User: The target is a DUF2007 domain-containing protein from Capnocytophaga.

Target sequence: MKTELKKLYEGDLSTVTLLKAALEAVEITPIVKDPMASATIAGYGALGGAQQVFVFEDQWEQATTILRELNLNEG

Starting nanobody, numbered sequentially like the target: QVQLQESGGGLVQPGGSLRLSCAASGSISSANTRGWYRQDPGKGRELVALIGIRGFLIYAGSVKGRFTISRDNAKNTVYLEMSSLKPEDTAVYYCNAFSQYGGSPGEQFWGQGTQVTVSS

The two are predicted to dock like this:
Amino acid sequence: MKTELKKLYEGDLSTVTLLKAALEAVEITPIVKDPMASATIAGYGALGGAQQVFVFEDQWEQATTILRELNLNEG
Amino acid sequence: QVQLQESGGGLVQPGGSLRLSCAASGSISSANTRGWYRQDPGKGRELVALIGIRGFLIYAGSVKGRFTISRDNAKNTVYLEMSSLKPEDTAVYYCNAFSQYGGSPGEQFWGQGTQVTVSS
Repeated sequence: MKTELKKLYEGDLSTVTLLKAALEAVEITPIVKDPMASATIAGYGALGGAQQVFVFEDQWEQATTILRELNLNEG
Repeated sequence: QVQLQESGGGLVQPGGSLRLSCAASGSISSANTRGWYRQDPGKGRELVALIGIRGFLIYAGSVKGRFTISRDNAKNTVYLEMSSLKPEDTAVYYCNAFSQYGGSPGEQFWGQGTQVTVSS
């Protein structure tokens, strides 16, 4: 059986930082991706952009509960 | 400009109790998420507890059942009641406020921190 990563949220760095802290408090370690840093477009190395937060499928129910409690929408 | 001020830290023996307070001033909205974080030297800052405007509560597993976060909206103050303190609770404790106004991005505001030391 394969455990898939699912995108939980996409948003600004400050909001993702809060979400990551909340998930870690309940022992979920999310995978956070910065597509802009990975793509390296026009030399914008430090450009603030949307951050993507992923969790494994078996963490989904608890993670989405955290989103709701923080009053955040799926991105 | 939002300002957060912690108080109540100190030295306590294992098994003891402390109450931390965090008063907020400035243009902070009462419709924000408030919290406590802590940091050991050489480690990242970890979440201890969060409380939202609707009353949701999140605690780190390591403090659940021992710590209680609460807020007094009339005083714009958040509290952390700490009991059954352990040496591993030793850290600088920072209070936090998170606000997201219409549109983005969200903003976090931090206090200067208060030291809690649990040692016999």

Reply: Every structure and outcome described here comes from computation, so each is a plausible prediction that remains untested.

User: Would a variant with F56Y and Q108H be preferred over the starting nanobody for engaging the target?

Reply: Yes, it is predicted to bind better and becomes the template, the design that subsequent mutations build on. In CDR2, Tyr56 rests against the target's Glu69 as Phe56 did. In CDR3, Gln108 hydrogen-bonded to the backbone of target Ser14, whereas His108 lies against target Leu18. A flat ring may cover that leucine well, but neither mutation can be credited alone.

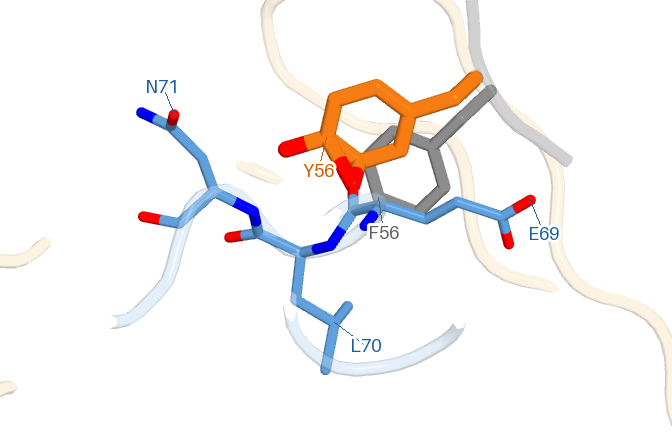
F56Y near target Glu69, Leu70 and Asn71, with the old side chain gray, the new one orange and target residues blue. Throughout, dashed lines are the polar contacts of just the one model drawn; some don't hold up in repeat predictions, and the text doesn't count them.

User: Estimate whether H108R improves, impairs or maintains binding.

Reply: It likely impairs predicted binding, so His108 stays. Arginine still reaches target Leu18, and the binder's Phe98 picks up target Leu72. However, the binder's Pro105 leaves target Asp12, and its Gly106 loses a backbone hydrogen bond to target Ser14. The longer, charged side chain may unseat this stretch of CDR3.

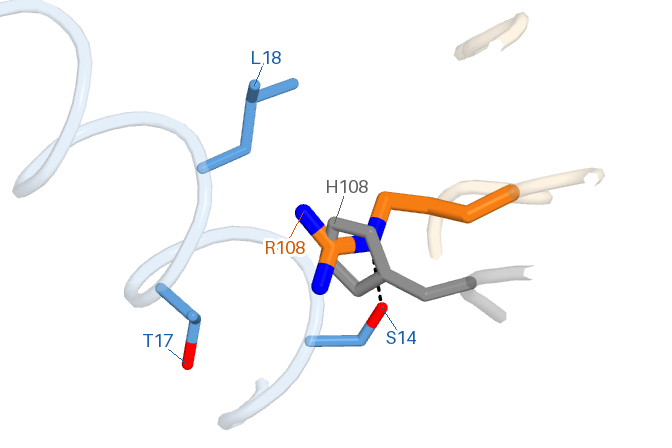
H108R beside target Ser14, Thr17 and Leu18.

User: What would you expect R54T with H108Q to do to binding strength, if anything?

Reply: Probably weaken it, so the template is unchanged. Arg54 in CDR2 only grazed target Arg68, while Thr54 forms hydrogen bonds with target Glu69. Gln108 regains its bond to the target's Ser14 backbone and still touches Leu18. Yet the binder's Pro105 and Gly106 lose their hold on target Asp12 and Ser14, which may outweigh those gains.

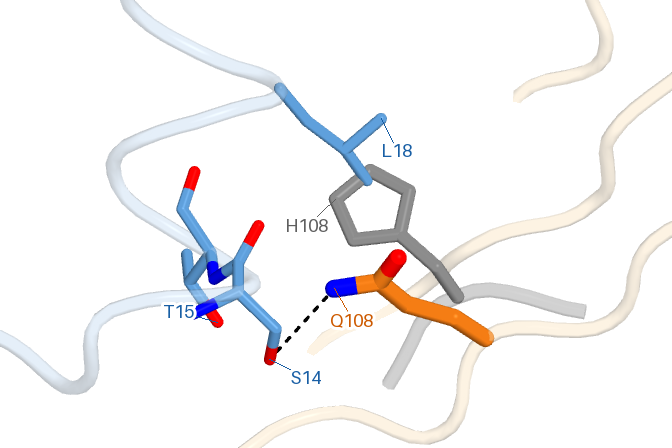
H108Q near target Ser14, Thr15 and Leu18, with the old binder laid onto the new pose.

User: Would the Y56K variant be predicted to bind less well than the template?

Reply: Yes, weaker binding is predicted, and Tyr56 is kept. Lysine might seem a natural partner for target Glu69, but the nanobody docks differently, with Lys56 against target Ser14, Thr15 and Leu18 and hydrogen-bonded to Thr15. This suggests that a ring lying on Glu69 helps set the original orientation.

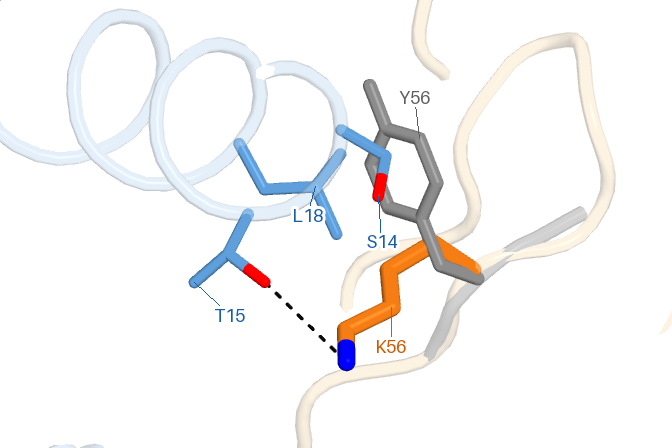
Y56K with target Ser14, Thr15 and Leu18, the old binder superimposed on the new pose.

User: Would a variant carrying L50Q, R54W and F98L be preferred over the template?

Reply: No, the template is predicted to bind far better and stays. The variant has no reliable docking arrangement. In the template, Leu50 in CDR2 brushes target Leu18, Ala22 and Leu70, Arg54 grazes target Arg68, and Phe98 covers target Thr15 and Leu18. Putting a polar group by that nonpolar patch and removing the ring could both hurt, though the three effects cannot be separated.

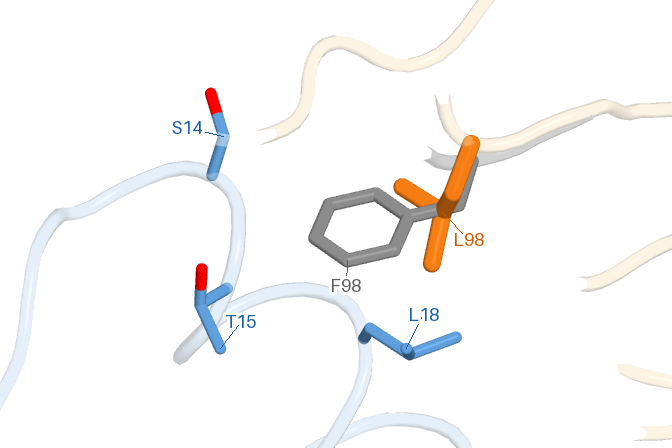
F98L near target Ser14, Thr15 and Leu18, with the variant laid onto the earlier design's pose.

User: Is I58R expected to improve, impair or maintain binding?

Reply: It is expected to impair binding severely and is dropped. Ile58 in CDR2 sits against Ala22 and Ile66, bridging two helical stretches of the target. With arginine, no dependable pose emerges, presumably because this nonpolar site offers little to compensate for burying a long, charged side chain.

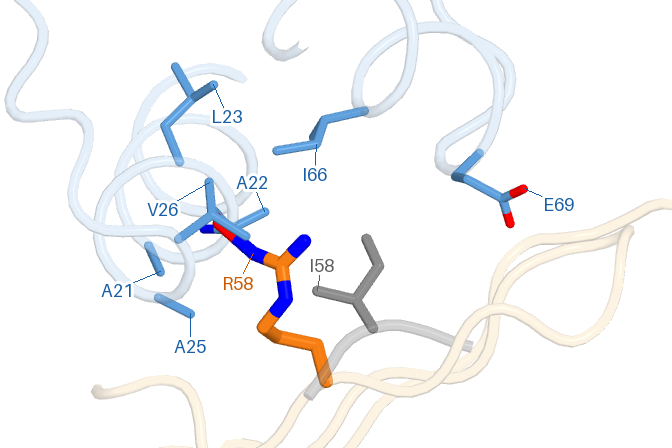
I58R among target residues including Ala22, Val26 and Ile66.

User: What should T33V do to the predicted strength of binding?

Reply: Probably strengthen it, and Val33 joins the template. Thr33 in CDR1 had no consistent contact, whereas valine meets target Leu70. The binder's Gln100 also gains contact with target Leu72. Valine keeps threonine's branched shape but swaps the hydroxyl for a methyl, which plausibly suits a leucine neighbor without demanding more room.

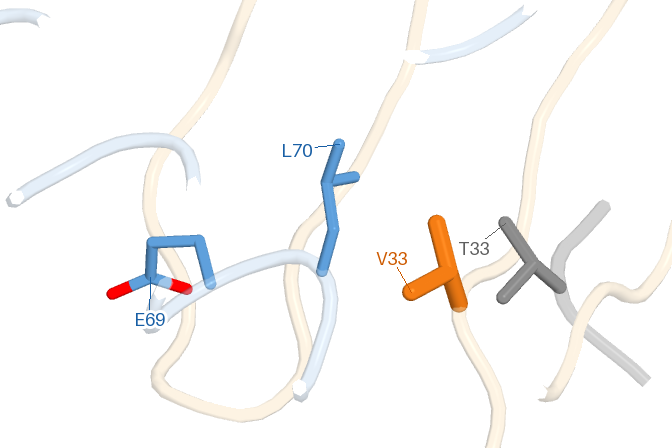
T33V beside target Glu69 and Leu70.

User: Would weaker binding be expected from Y56F together with S104E?

Reply: Yes, weaker binding is expected, and neither is adopted. Tyr56 lay on target Thr65 and Glu69. Phe56 keeps the Glu69 contact, including a backbone hydrogen bond, but trades Thr65 for target Val26 and Ile66. In CDR3, Ser104 skimmed target Asp12, while Glu104 finds no stable partner. Repulsion between those acids, the missing tyrosine hydroxyl, or both could be responsible.

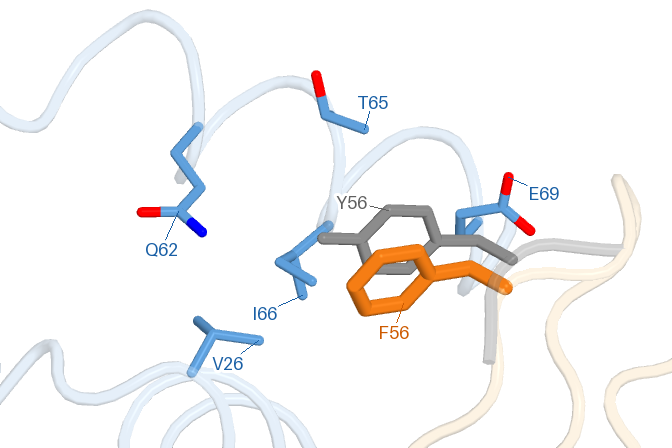
Y56F near target Val26, Thr65, Ile66 and Glu69.

User: Would the G102R variant be preferred for engaging the target?

Reply: No, neither it nor the template is predicted to bind better, so Gly102 stays for this round. The CDR3 glycine had no lasting contact, and arginine merely brushes target Asn73. The position seems peripheral enough to accept a large side chain without profiting from it.

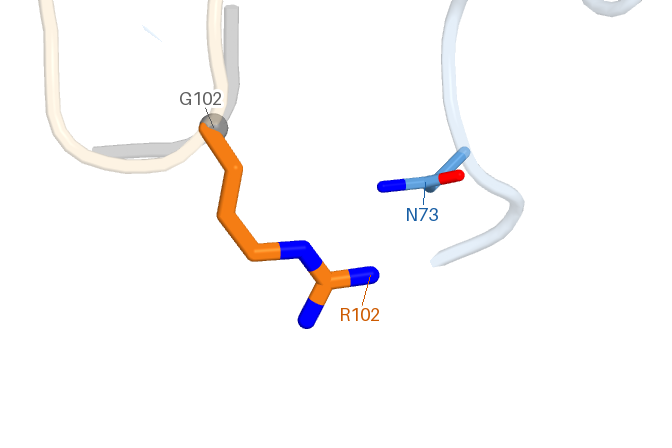
G102R near target Asn73.

User: Estimate the effect of F98N on binding.

Reply: It likely impairs predicted binding greatly, so Phe98 is retained. The ring covered target Thr15 and Leu18, whereas asparagine hydrogen-bonds to the backbone of target Leu70, and the pose shifts. Some new contacts form, but the binder's Val33 leaves target Leu70, and its Gly55 and Tyr56 lose backbone bonds to target Glu69. A small polar group apparently cannot replace the ring's broad nonpolar surface.

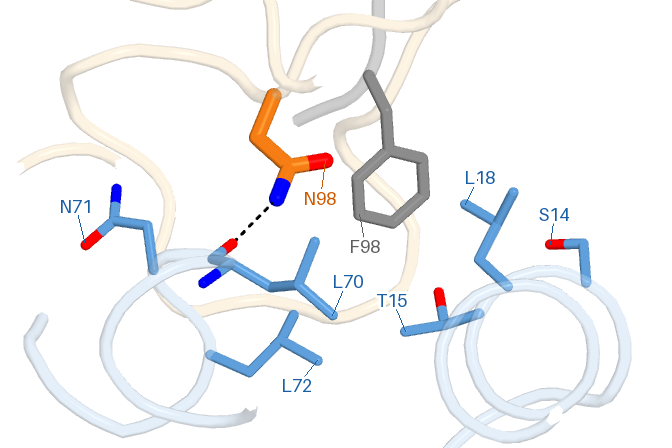
F98N with target Thr15, Leu18, Leu70 and their neighbors.

User: What would you expect from G106R, if anything?

Reply: It is predicted to weaken binding, so the glycine remains. The backbone of Gly106 hydrogen-bonded to target Asp12 and Thr15. Arginine instead reaches the target's Asn71 backbone and Leu72, while the binder's Pro105 and Gln100 lose their contacts with target Asp12 and Leu72, respectively. Having no side chain may be what lets CDR3 approach Asp12 so closely.

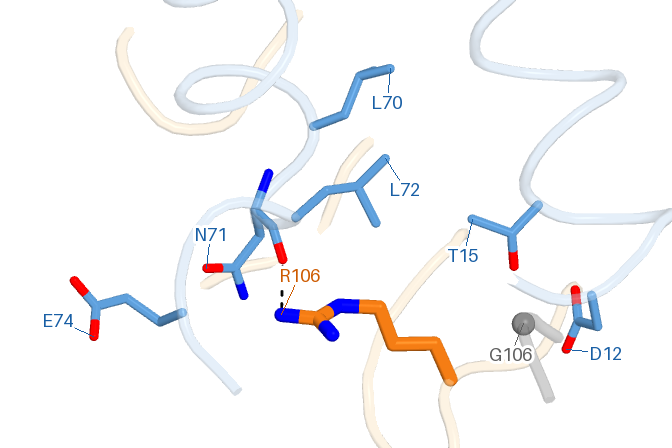
G106R near target Asp12, Thr15, Asn71 and Leu72.

User: Would a variant with G52Y and F98A be expected to bind less well than the template?

Reply: Yes, much weaker binding is predicted, and both are discarded. No convincing pose is found. Gly52 in CDR2 lay just within reach of target Glu69, where tyrosine may be too bulky, and alanine removes the ring covering target Thr15 and Leu18. Given the F98N result, losing that ring could be enough, so the tyrosine's own effect is uncertain.

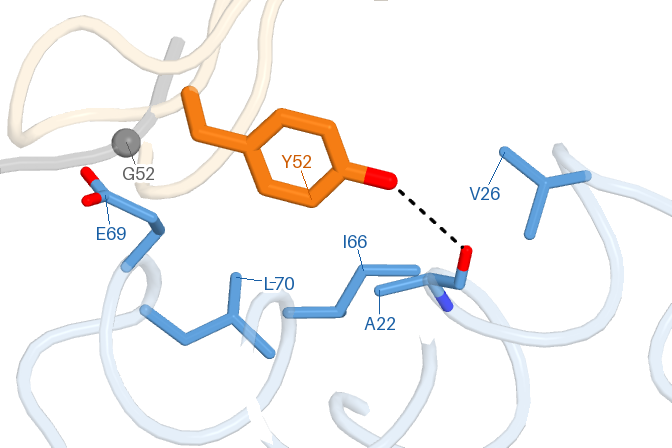
G52Y near target Ile66, Glu69 and Leu70.

User: Would Q100N be preferred over the template?

Reply: No, the two are predicted to bind about equally, and Gln100 is kept. The CDR3 glutamine rested on target Leu72, while the shorter asparagine hydrogen-bonds to target Asn71. Meanwhile the binder's Gly106 loses its backbone bond to target Thr15. The gains and losses appear to cancel.

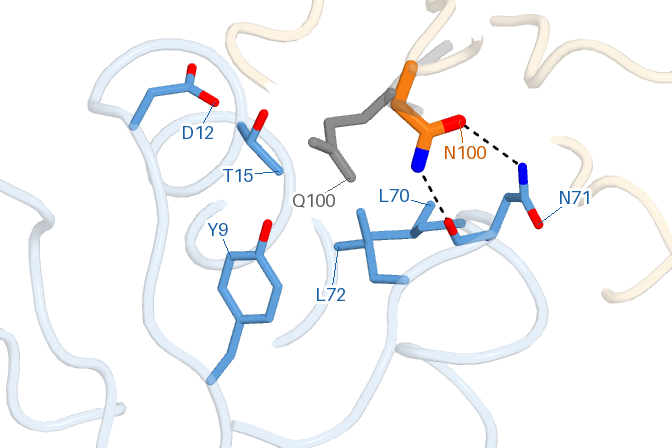
Q100N near target Thr15, Asn71 and Leu72.

User: Estimate whether V33I improves, impairs or maintains binding.

Reply: It likely impairs modelled binding sharply, so Val33 stays. Valine touched target Leu70, but isoleucine holds no consistent contact. The binder's Arg34 and Leu50 take over Leu70, and CDR2 loses contacts with target Leu18, Ala22 and Glu69. One extra carbon seems enough to rearrange a tightly fitted interface.

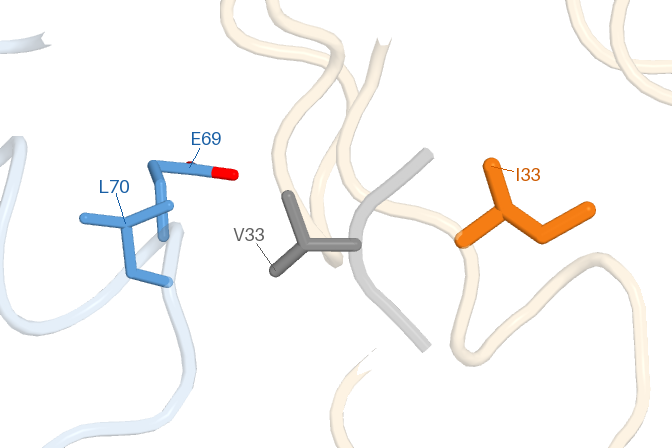
V33I beside target Glu69 and Leu70.

User: And what would V33L be expected to do to binding strength?

Reply: Probably weaken it, though less than isoleucine, and valine again remains. Leu33 keeps target Leu70 and adds target Leu18, but the binder's Gln100 leaves target Leu72 and its Gly106 loses the bond to target Thr15. Both larger side chains disturb contacts elsewhere, suggesting that space here is limited.

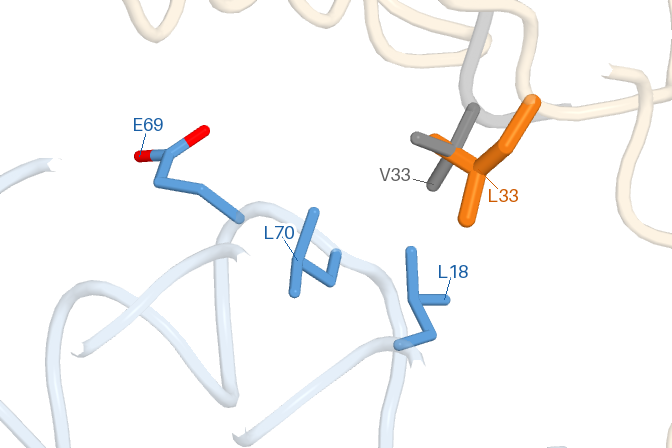
V33L with target Leu18, Glu69 and Leu70.

User: Would weaker binding be predicted for G52T, Y101R and G102R together?

Reply: No, better binding is predicted, and all three enter the template. Gly52 only grazed target Glu69, whereas Thr52 meets target Leu70. Both arginines brush target Asn73 from previously uninvolved CDR3 positions. The binder's Val33 and Leu50 swap partners, moving to target Leu18 and Leu70, respectively. Its Gly61 gains a backbone bond with target Ala25 as its Ile53 loses one with target Glu69. Since G102R alone changed little, Thr52 filling a gap is a plausible explanation, but it is not isolated.

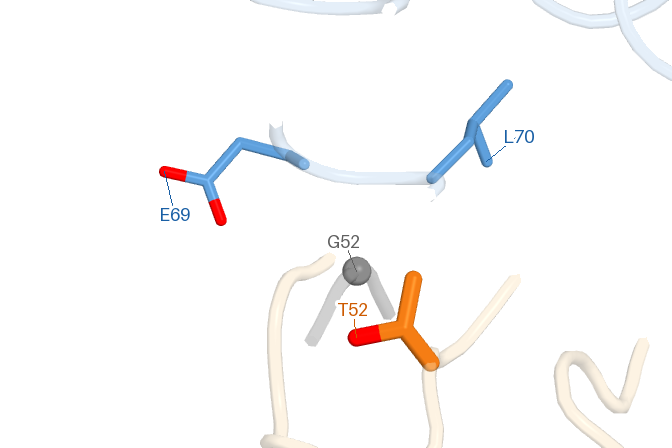
G52T beside target Glu69 and Leu70.

User: Would a variant with F98D and R102L be preferred over this template?

Reply: No, the template is predicted to bind far better and is retained. The variant yields no trustworthy pose. Arg102 only skimmed target Asn73, so the likelier cause is aspartate replacing the ring on target Thr15 and Leu18, putting a charge against nonpolar surface. That agrees with the other Phe98 variants, although R102L may contribute.

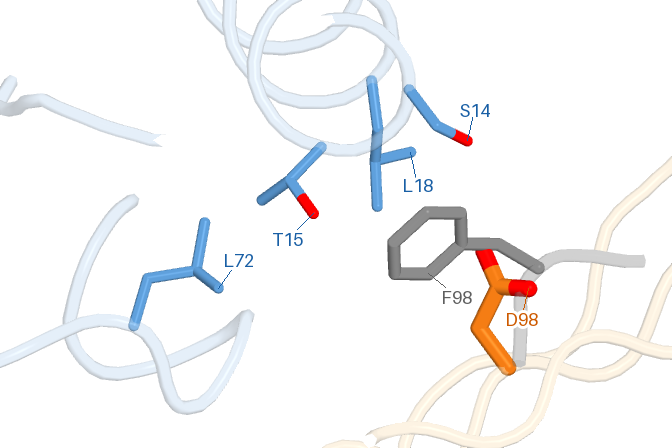
F98D near target Ser14, Thr15, Leu18 and Leu72.

User: Is S30A predicted to improve, impair or maintain binding?

Reply: It is expected to maintain binding and is not carried forward. Neither serine nor alanine at this CDR1 position makes regular contact with the target, so the hydroxyl appears to matter little.

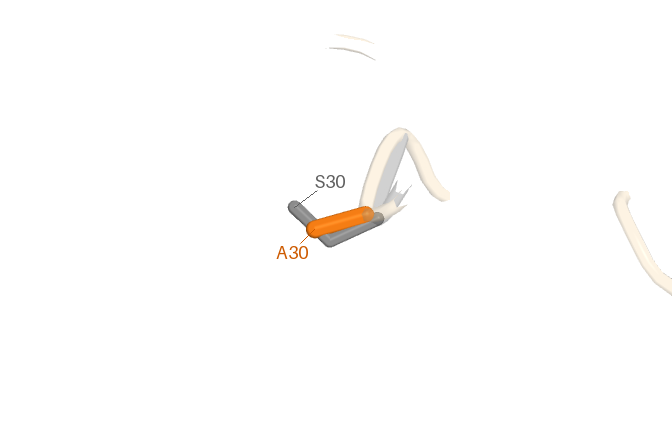
S30A, with no target residue close enough to be drawn.

User: What would you expect I58L to do to binding strength?

Reply: Probably strengthen it, and Leu58 joins the template. Ile58 touched target Ile66, while leucine reaches both Ile66 and Val26. In the binder's framework, Leu47 gains contact with target Ala22, and Ala60 with target Ala25. Moving the branch one carbon outward keeps the side chain nonpolar and may let the framework settle against the helix.

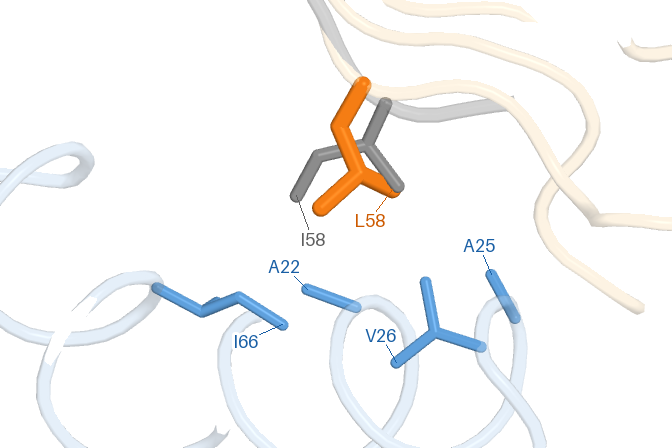
I58L among target Ala22, Ala25, Val26 and Ile66.

User: Which design comes out best overall?

Reply: The one carrying T33V, G52T, F56Y, I58L, Y101R, G102R and Q108H. It is predicted to bind far better than the starting nanobody, with a confidently modelled interface.

Its sequence is: QVQLQESGGGLVQPGGSLRLSCAASGSISSANVRGWYRQDPGKGRELVALITIRGYLLYAGSVKGRFTISRDNAKNTVYLEMSSLKPEDTAVYYCNAFSQRRGSPGEHFWGQGTQVTVSS

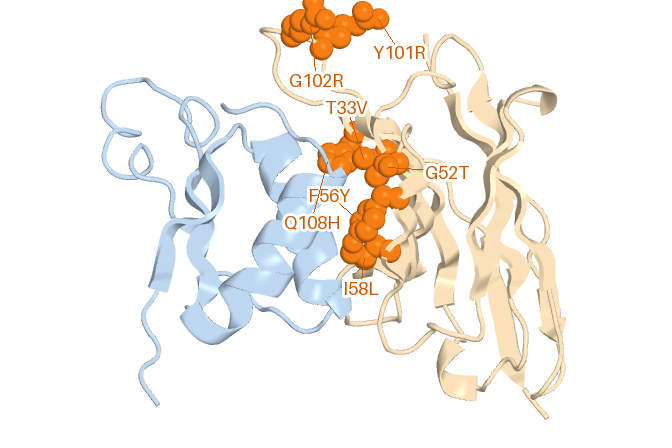
The whole final complex, with the target pale blue, the binder pale orange and side chains that differ from the start shown as orange spheres.

User: What does this target want from a binder?

Reply: The predictions favor close nonpolar coverage of its helical surface, especially Leu18, Ala21, Ala22, Ala25, Val26, Ile66 and Leu70. On the binder, that means Phe98 over target Thr15 and Leu18, a compact Val33 by target Leu18, Leu50 on target Leu70, and Leu58 on target Val26 and Ile66. Framework residues Tyr37, Leu47, Ala60 and Gly61 extend the interface along target Ala21 to Ala25.

Around this core, they favor rings at binder positions 56 and 108, with tyrosine on target Glu69 and histidine on target Ser14 and Leu18, although both arrived in the same round. The binder's Pro105 and Gly106 hold CDR3 against target Asp12 and Ser14, with glycine preferred to arginine at 106. Binder positions 30, 100 and 102 tolerate the single substitutions tried.

The changes to avoid are replacing Phe98 with a small or polar residue, enlarging Val33, and placing long, positively charged side chains at binder positions 56, 58, 106 or 108. In these models, a new hydrogen bond seldom pays when it comes at the expense of existing packing or backbone contacts.